Client: The target is a DUF4174 domain-containing protein from Belliella.
Target sequence: MGMLMLCFLMFEIEKQDTIVDLDQLKWKNRIVLFFPKEKEFDYDFTDSLLVEIKDRKIVYIIFNEEIESNREVNISDKYLNELTSKYKMGSRKDCWILIGLDGGVKLKEESKPDWRLILQTVDTMPMRIRETRNNL
Starting binder: SEEEEFLFELEDKEIGEYFRAYEITLPSGKKKYRFSFRDKNGKEESVIISEEAFEPFASHVETLGLDDLKKAFESAKKNGKPDLKLLGL

Here is the predicted structure of the unmutated complex.
């Protein structure tokens, strides 16, 4: 009972805020948004890919029938419409966007996410290079 | 009183230089931004710029190395805003 309570408390101490607005992530995380053409898209992340995503502080958000993310996300329908207008911009195809720590769009493609390109692009950024040298 | 929040930094530990940025929120809710640069000799200077001067620069910051951030700091000191043309933006 006591050891399980201590472990439970440790997990709660590390809990991150629920994302209701992408501005909460600015200067903390990079963002990959994915708008699948078919809202029943089932993306299978390998364990090794998830490690690489976490190491680069990437939050992904997949706009399926239900929103899928590596964070807790609770956005309003109004905000979802705003994100769709801003980033999908009327595309009827799969599309994804890489947003940097600074909130700027770094990549945008009409395809399923190209994680190799995403990781490589992040690895060219000076702030990412410093993260690696500082043994983050 | 005003409140200050750290935003980001880029540091070269071998040379001893860094660029840091902070957001200042005034009691009115108005925003200003403080850049701080420490040179290789340990001298640190700051400059405060308007939100209007900061916003067009902000979305490019992650692609800028320390040399470019130093140029942004110096133009902010001289002209009140980062020189985006000098940075190739």
């Amino acid at each position: 009972m006591g050891m399980l309570m201590l472990c439970f408390l440790m997990f709660e101490i590390e809990k991150q805020d629920t994302i209701v607005d992408l501005d909460q992530l600015k200067w903390k995380n990079r963002i990959v948004l994915f708008f699948p053409k078919e809202k029943e898209f089932d993306y299978d992340f390998t364990d090794s890919l998830l490690v690489e995503i976490k190491d680069r502080k990437i939050v992904y958000i997949i706009f399926n029938e239900e929103i899928e993310s590596n964070r807790e996300v609770n956005i309003s329908d109004k905000y979802l419409n705003e994100l769709t207008s801003k980033y999908k911009m009327g595309s009827r195809k799969d599309c994804w966007i890489l947003i940097g720590l600074d909130g700027g769009v770094k990549l945008k493609e009409e395809s399923k996410p190209d994680w190799r390109l995403i990781l490589q692009t992040v690895d060219t950024m000076p702030m990412r290079i410093r993260e690696t040298r500082n043994n983050l | 009183s005003e409140e200050e929040e750290f935003l980001f930094e880029l540091e070269d530990k071998e040379i001893g230089e860094y660029f840091r940025a902070y957001e200042i929120t005034l009691p009115s809710g108005k925003k200003k931004y403080r850049f701080s640069f420490r040179d290789k000799n340990g001298k640190e200077e700051s400059v405060i710029i308007s939100e209007e001067a900061f916003e067009p620069f902000a979305s490019h910051v992650e692609t800028l190395g320390l040399d470019d951030l130093k140029k942004a700091f110096e133009s902010a000191k001289k002209n009140g805003k980062p020189d985006l043309k000098l940075l190739g933006l």
Every structure and outcome discussed here is a structure prediction model's output, and no experiment has checked any of it. The first mutant is G16D + G65T: the first edit is on the binder's strand 2, the second in a loop. How does it compare with the start?

Consultant: It is predicted to bind more tightly, so both edits carry forward and this mutant becomes the current lead. The contacts say little about why. Asp16 has no steady contact with the target, just like Gly16, and Thr65 only grazes the target's Pro126, as Gly65 did. The one gain is elsewhere: the binder's Glu62, already salt-bridged to the target's Arg30, now also rests against it. Neither edit can be credited alone.

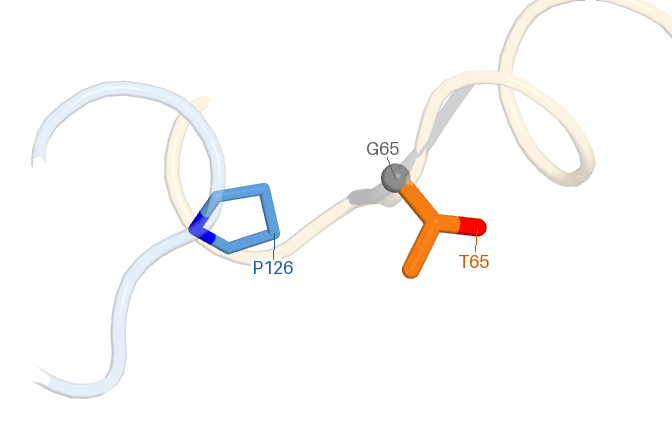
G65T near the target's Pro126, with the old side chain in gray, the new one in orange and the target in blue. In every panel, a dashed line is a polar contact in that particular model; the description keeps to bonds found in a majority of the models.

Client: Next is E9L + D12E + S59R, with two edits on strand 1 and one on helix 1.

Consultant: This mutant is expected to be a far weaker binder, and the current lead stays. Most contacts survive, so they don't explain the size of the drop. Position 9 grazes the target's Met127 before and after. Asp12 has a salt bridge with the target's Arg130, and Glu12 reaches both Arg130 and Arg133. Residue 59 keeps its backbone hydrogen bond to the target's Lys106, and the binder's Lys13 gains contact with Asn134. One possible cost is Arg59, which brings positive charge to the neighborhood of Lys106.

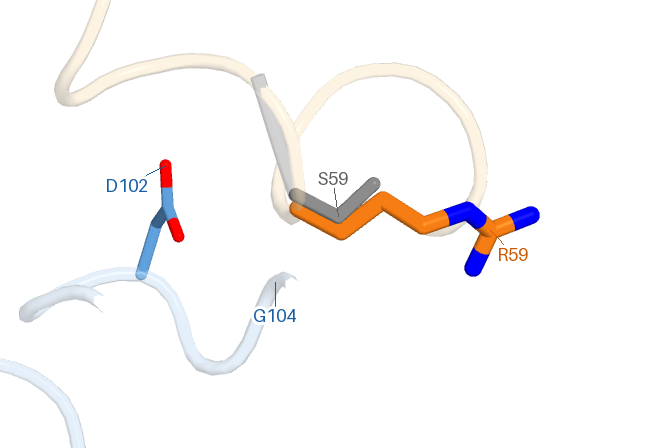
S59R, with the target's Asp102 and Gly104.

Client: What about L10Q + I15T, on strand 1 and in the loop after it?

Consultant: Predicted affinity is lower, so neither edit is kept. Leu10 lies against the target's Pro126, Met127 and Arg130; Gln10 keeps the last two but loses Pro126. Residue 15 has no steady contact either way. Elsewhere, Glu11 loses its backbone hydrogen bond to Arg130, while Lys13 meets Asn134, Thr65 settles against Pro126, and the backbones of Glu62 and the target's Met127 bond to each other. Perhaps the lost hydrogen bond outweighs those gains, but the two edits can't be separated.

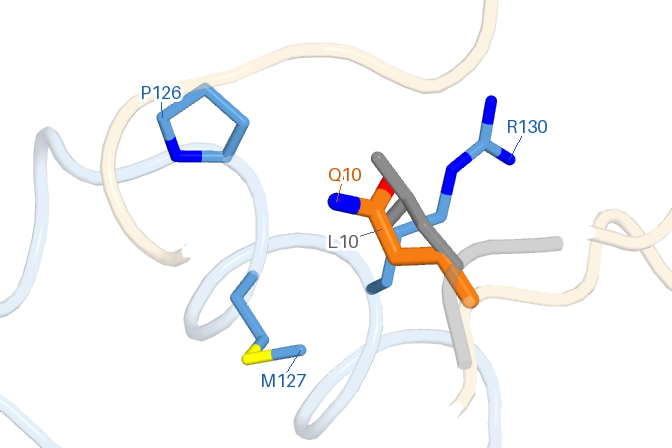
L10Q, with the target's Pro126, Met127 and Arg130.

Client: And L7G + F8D, neighbors on strand 1?

Consultant: Binding is predicted to weaken greatly, and the current lead stands. Before the edits, Leu7 covers the target's Trp27, and Phe8 touches both Trp27 and Met127. Afterward the model no longer places the binder with confidence, so there are no new contacts to interpret. A likely reason is that a bare glycine and a charged aspartate are poor partners for such greasy residues.

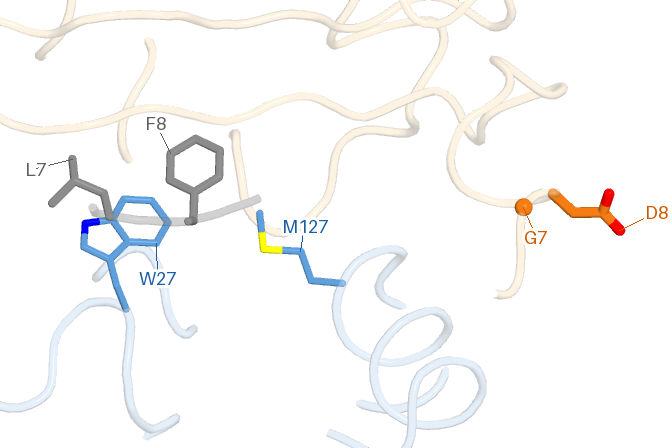
L7G + F8D laid onto the earlier design's pose, with the target's Trp27 and Met127.

Client: Now a single edit on strand 1, E11D. The charge stays but the side chain shortens.

Consultant: This one is predicted to strengthen binding, and it becomes the current lead. Glu11 offers only a backbone hydrogen bond to the target's Arg130. Asp11 instead forms a salt bridge with Arg130 and a hydrogen bond to Asn134, and the binder's Glu9 gains its own salt bridge with Arg130. The shorter acid probably suits this positively charged patch better.

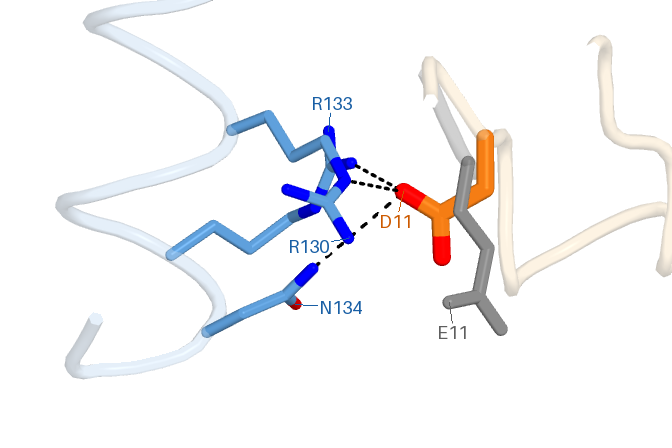
E11D, with the target's Arg130, Arg133 and Asn134.

Client: Does E9S + H60A, on strand 1 and helix 1, improve on that?

Consultant: No, it is predicted to bind far more weakly, and the current lead is unchanged. Glu9 lies against the target's Arg130 and is salt-bridged to it; Ser9 only brushes Met127. Asp11 loses its salt bridge with Arg130 too. Residue 60 lightly touches Asp102 and Lys106 as either histidine or alanine. The likeliest reason is that uncharged serine can't pair with Arg130, though H60A may contribute.

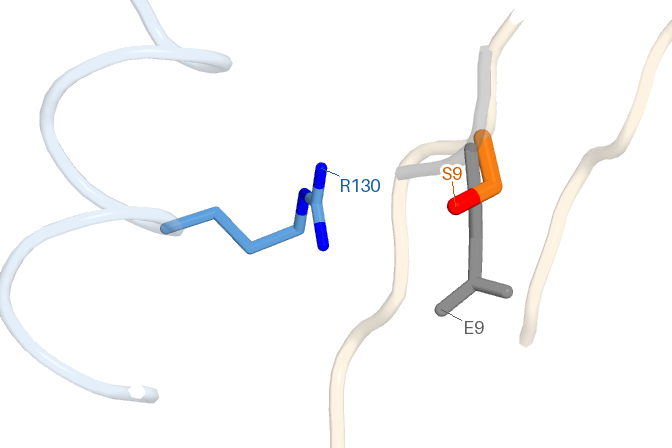
E9S, with the target's Arg130.

Client: Consider three helix 1 edits together: F54Y + V61L + E62S.

Consultant: The mutant is expected to be a much weaker binder, so none of them is carried forward. In the current lead, Phe54 grazes the target's Trp27, while Val61 lies against Trp27 and makes a backbone hydrogen bond to Asp102. Glu62 does more: it has a salt bridge with Arg30, a hydrogen bond to the backbone of Leu101, and contact with Met125 and Met127. The mutant has no reliable modelled pose. Serine's lack of charge to pair with Arg30 may matter, but the three edits can't be told apart.

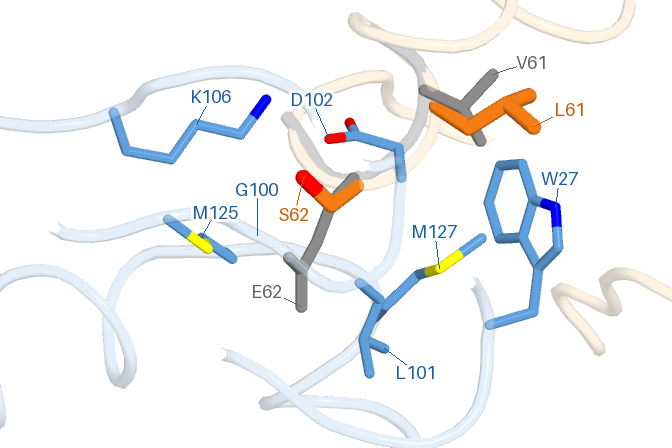
V61L + E62S laid onto the earlier design's pose, with target residues including Trp27, Leu101, Asp102 and Met127.

Client: How does F8L + E9D + L64H do? That is two strand 1 edits and one in a loop.

Consultant: Predicted affinity is far lower, and the current lead remains. Phe8 covers the target's Trp27 and Met127, Glu9 pairs with Arg130, and Leu64 just reaches Pro126. With the edits, the binder's placement becomes too uncertain to read. Asp9 keeps the negative charge, so a loss of charge there can't be the reason; swapping aromatic Phe8 for a smaller leucine might be.

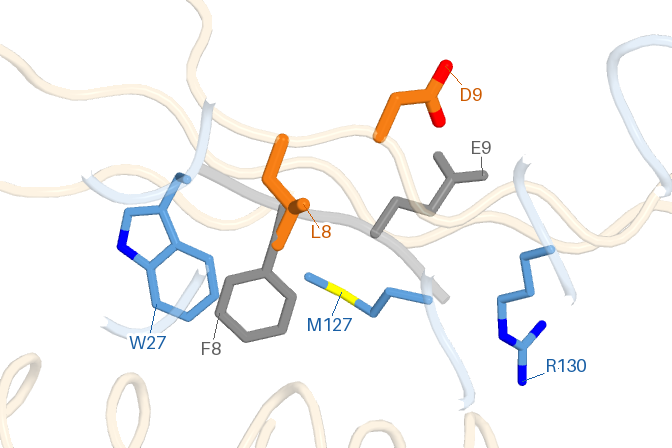
F8L + E9D, with the target's Trp27, Met127 and Arg130.

Client: S28D puts a negative charge in a binder loop. Does it matter?

Consultant: Hardly: the mutant is predicted to bind about as tightly as the current lead, which stays in place. Neither Ser28 nor Asp28 has a steady contact with the target, which fits the lack of change.

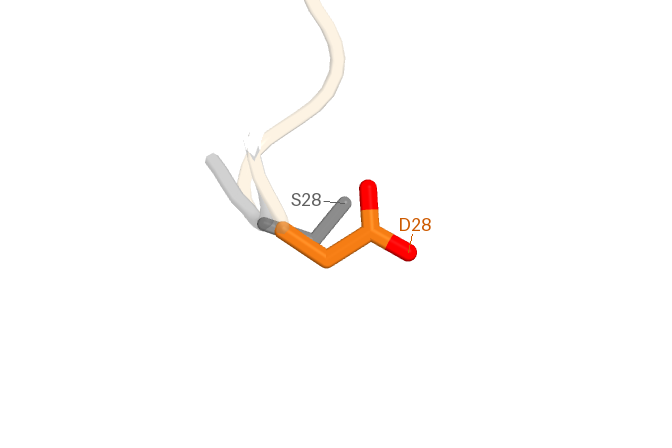
S28D, with no target residue close enough to be drawn.

Client: Then L7W + S59Y + E62M, which brings larger or greasier side chains to strand 1 and helix 1.

Consultant: It is predicted to weaken binding severely, so the edits are dropped. Leu7 sits on the target's Trp27, Ser59 uses its backbone to hydrogen-bond Lys106, and Glu62 holds Arg30 and Leu101. None of this can be traced in the mutant, whose pose is not confident. Met62 has no charge to offer Arg30, a plausible cost, but the other two edits could be just as responsible.

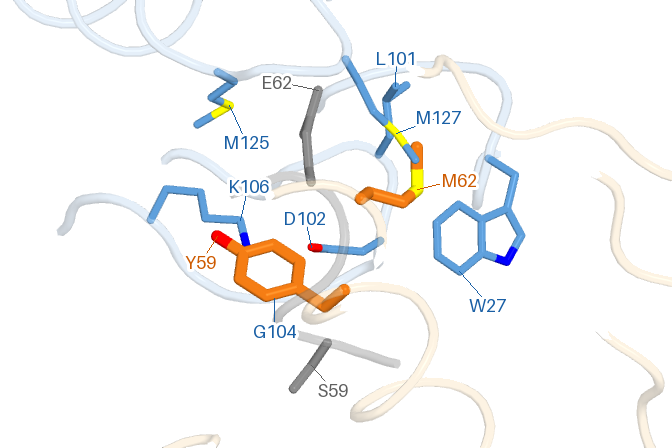
L7W + S59Y + E62M is the mutant; S59Y and E62M are shown on the earlier design's pose, with target residues including Trp27, Leu101, Lys106 and Met127.

Client: What does I48V do on strand 4?

Consultant: Predicted affinity is essentially unchanged, and the current lead is kept. Residue 48 has no steady contact with the target as isoleucine or valine, and the two side chains are similarly greasy.

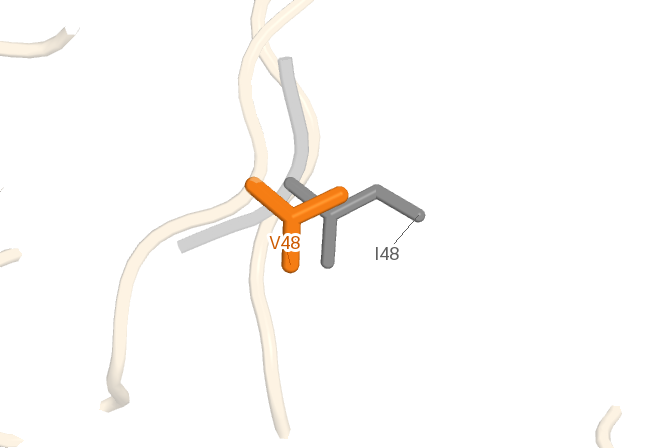
I48V, with no target residue close enough to be drawn.

Client: E14K reverses a charge in the loop after strand 1. Is that felt?

Consultant: Not noticeably. The mutant is expected to bind about as well as the current lead, which doesn't change. Neither Glu14 nor Lys14 makes a steady contact, so the reversed charge seems to be too far from the target to count.

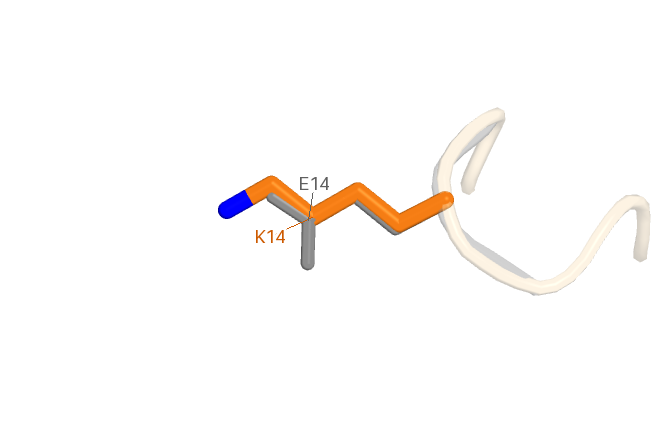
E14K, with no target residue close enough to be drawn.

Client: V61H is a single edit on helix 1. Can histidine replace valine here?

Consultant: The predictions say no: this is expected to be a far weaker binder, and the current lead holds. Val61 lies against the target's Trp27 and makes a backbone hydrogen bond to Asp102. With His61 the model loses its confident pose. Because the edit is alone, the drop belongs to it; histidine is bulkier and more polar, which probably suits the spot beside Trp27 less well.

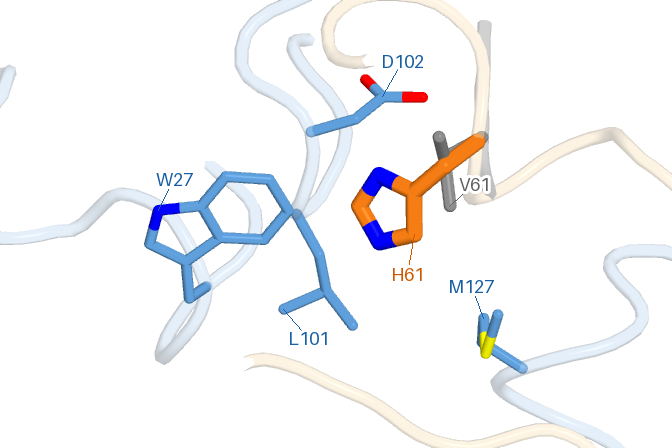
V61H, with the target's Trp27, Leu101, Asp102 and Met127.

Client: And E9R + T63I, on strand 1 and helix 1?

Consultant: Binding is predicted to be much weaker, and neither edit is adopted. Glu9 has a salt bridge with the target's Arg130; Arg9 still lies against that residue, but with the same charge. Ile63 keeps Thr63's contact with Lys106. Repulsion between the two arginines is the likelier cause, though T63I isn't tested separately.

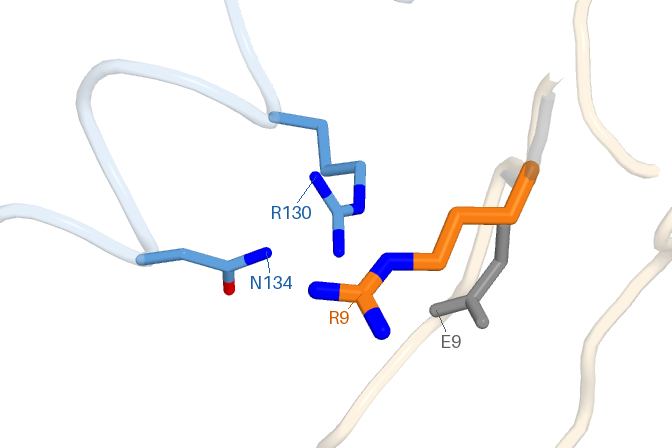
E9R, with the target's Arg130 and Asn134.

Client: F8L now comes alone. Is leucine greasy enough for this strand 1 position?

Consultant: Apparently not, since the mutant is predicted to bind far more weakly, and Phe8 stays in the current lead. Leu8 still touches the target's Trp27 but loses Met127. The smaller, non-aromatic side chain probably covers too little of this greasy patch.

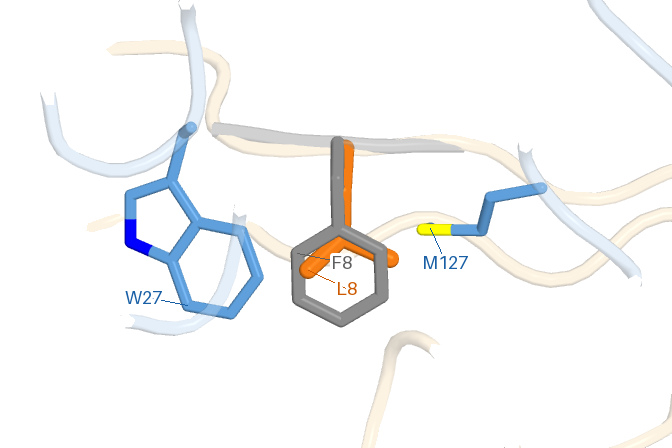
F8L, with the target's Trp27 and Met127.

Client: L10Q returns, now as L10Q + S36V + A58S, with the others on strand 3 and helix 1.

Consultant: This time the mutant is predicted to bind more tightly, and it becomes the current lead. Leu10 touches the target's Pro126, Met127 and Arg130. Gln10 gives up Met127, stays against Arg130, and its side chain hydrogen-bonds the backbone of Pro126. Residue 36 has no steady contact, and residue 58 merely grazes Trp27 and Asp102 before and after. Lys13 gains Asn134, Thr63 gains Met125, and the backbones of Glu62 and Met127 bond. The new polar contact may help, but the three edits came together. The earlier L10Q mutant also had Glu11 rather than Asp11, and carried I15T.

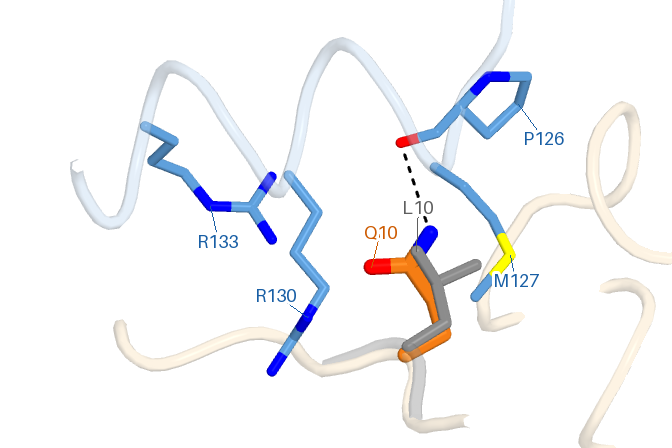
L10Q, with the target's Pro126, Met127, Arg130 and Arg133.

Client: Which design is the overall best?

Consultant: It is this current lead, which carries G16D + G65T + E11D + L10Q + S36V + A58S and is predicted to bind far more tightly than the start.
Final design: SEEEEFLFEQDDKEIDEYFRAYEITLPSGKKKYRFVFRDKNGKEESVIISEEAFEPFSSHVETLTLDDLKKAFESAKKNGKPDLKLLGL

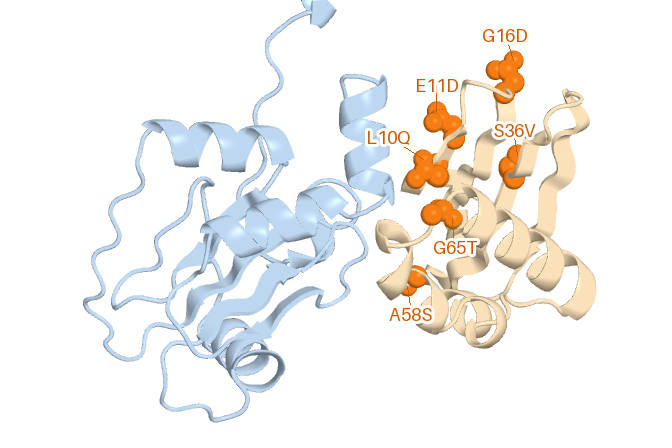
The whole final complex, with the target in pale blue, the binder in pale orange and the side chains that differ from the start as orange spheres.

Client: So what does this target want from a binder?

Consultant: The predictions favor a greasy patch beside an acidic one. Against the target's Trp27 and Met127, position 8 wants phenylalanine; even leucine alone costs a lot. Position 61 wants a small greasy residue such as valine, not histidine. Leu7 also covers Trp27, but it was changed only alongside other edits, so its own weight is uncertain.

Near the target's Arg130, Arg133 and Asn134, negative charge is favored. Asp11 is the clearest case, being better than glutamate when tested alone. Glu9 looks valuable, and serine or arginine there is best avoided, though every edit to it had company. Glu62, which joins Arg30 to Leu101, deserves the same care and the same doubt. Position 10 can be glutamine in the final setting, but its effect depends on what surrounds it.

Positions 14, 28 and 48 don't touch the target, and the edits tried there change little.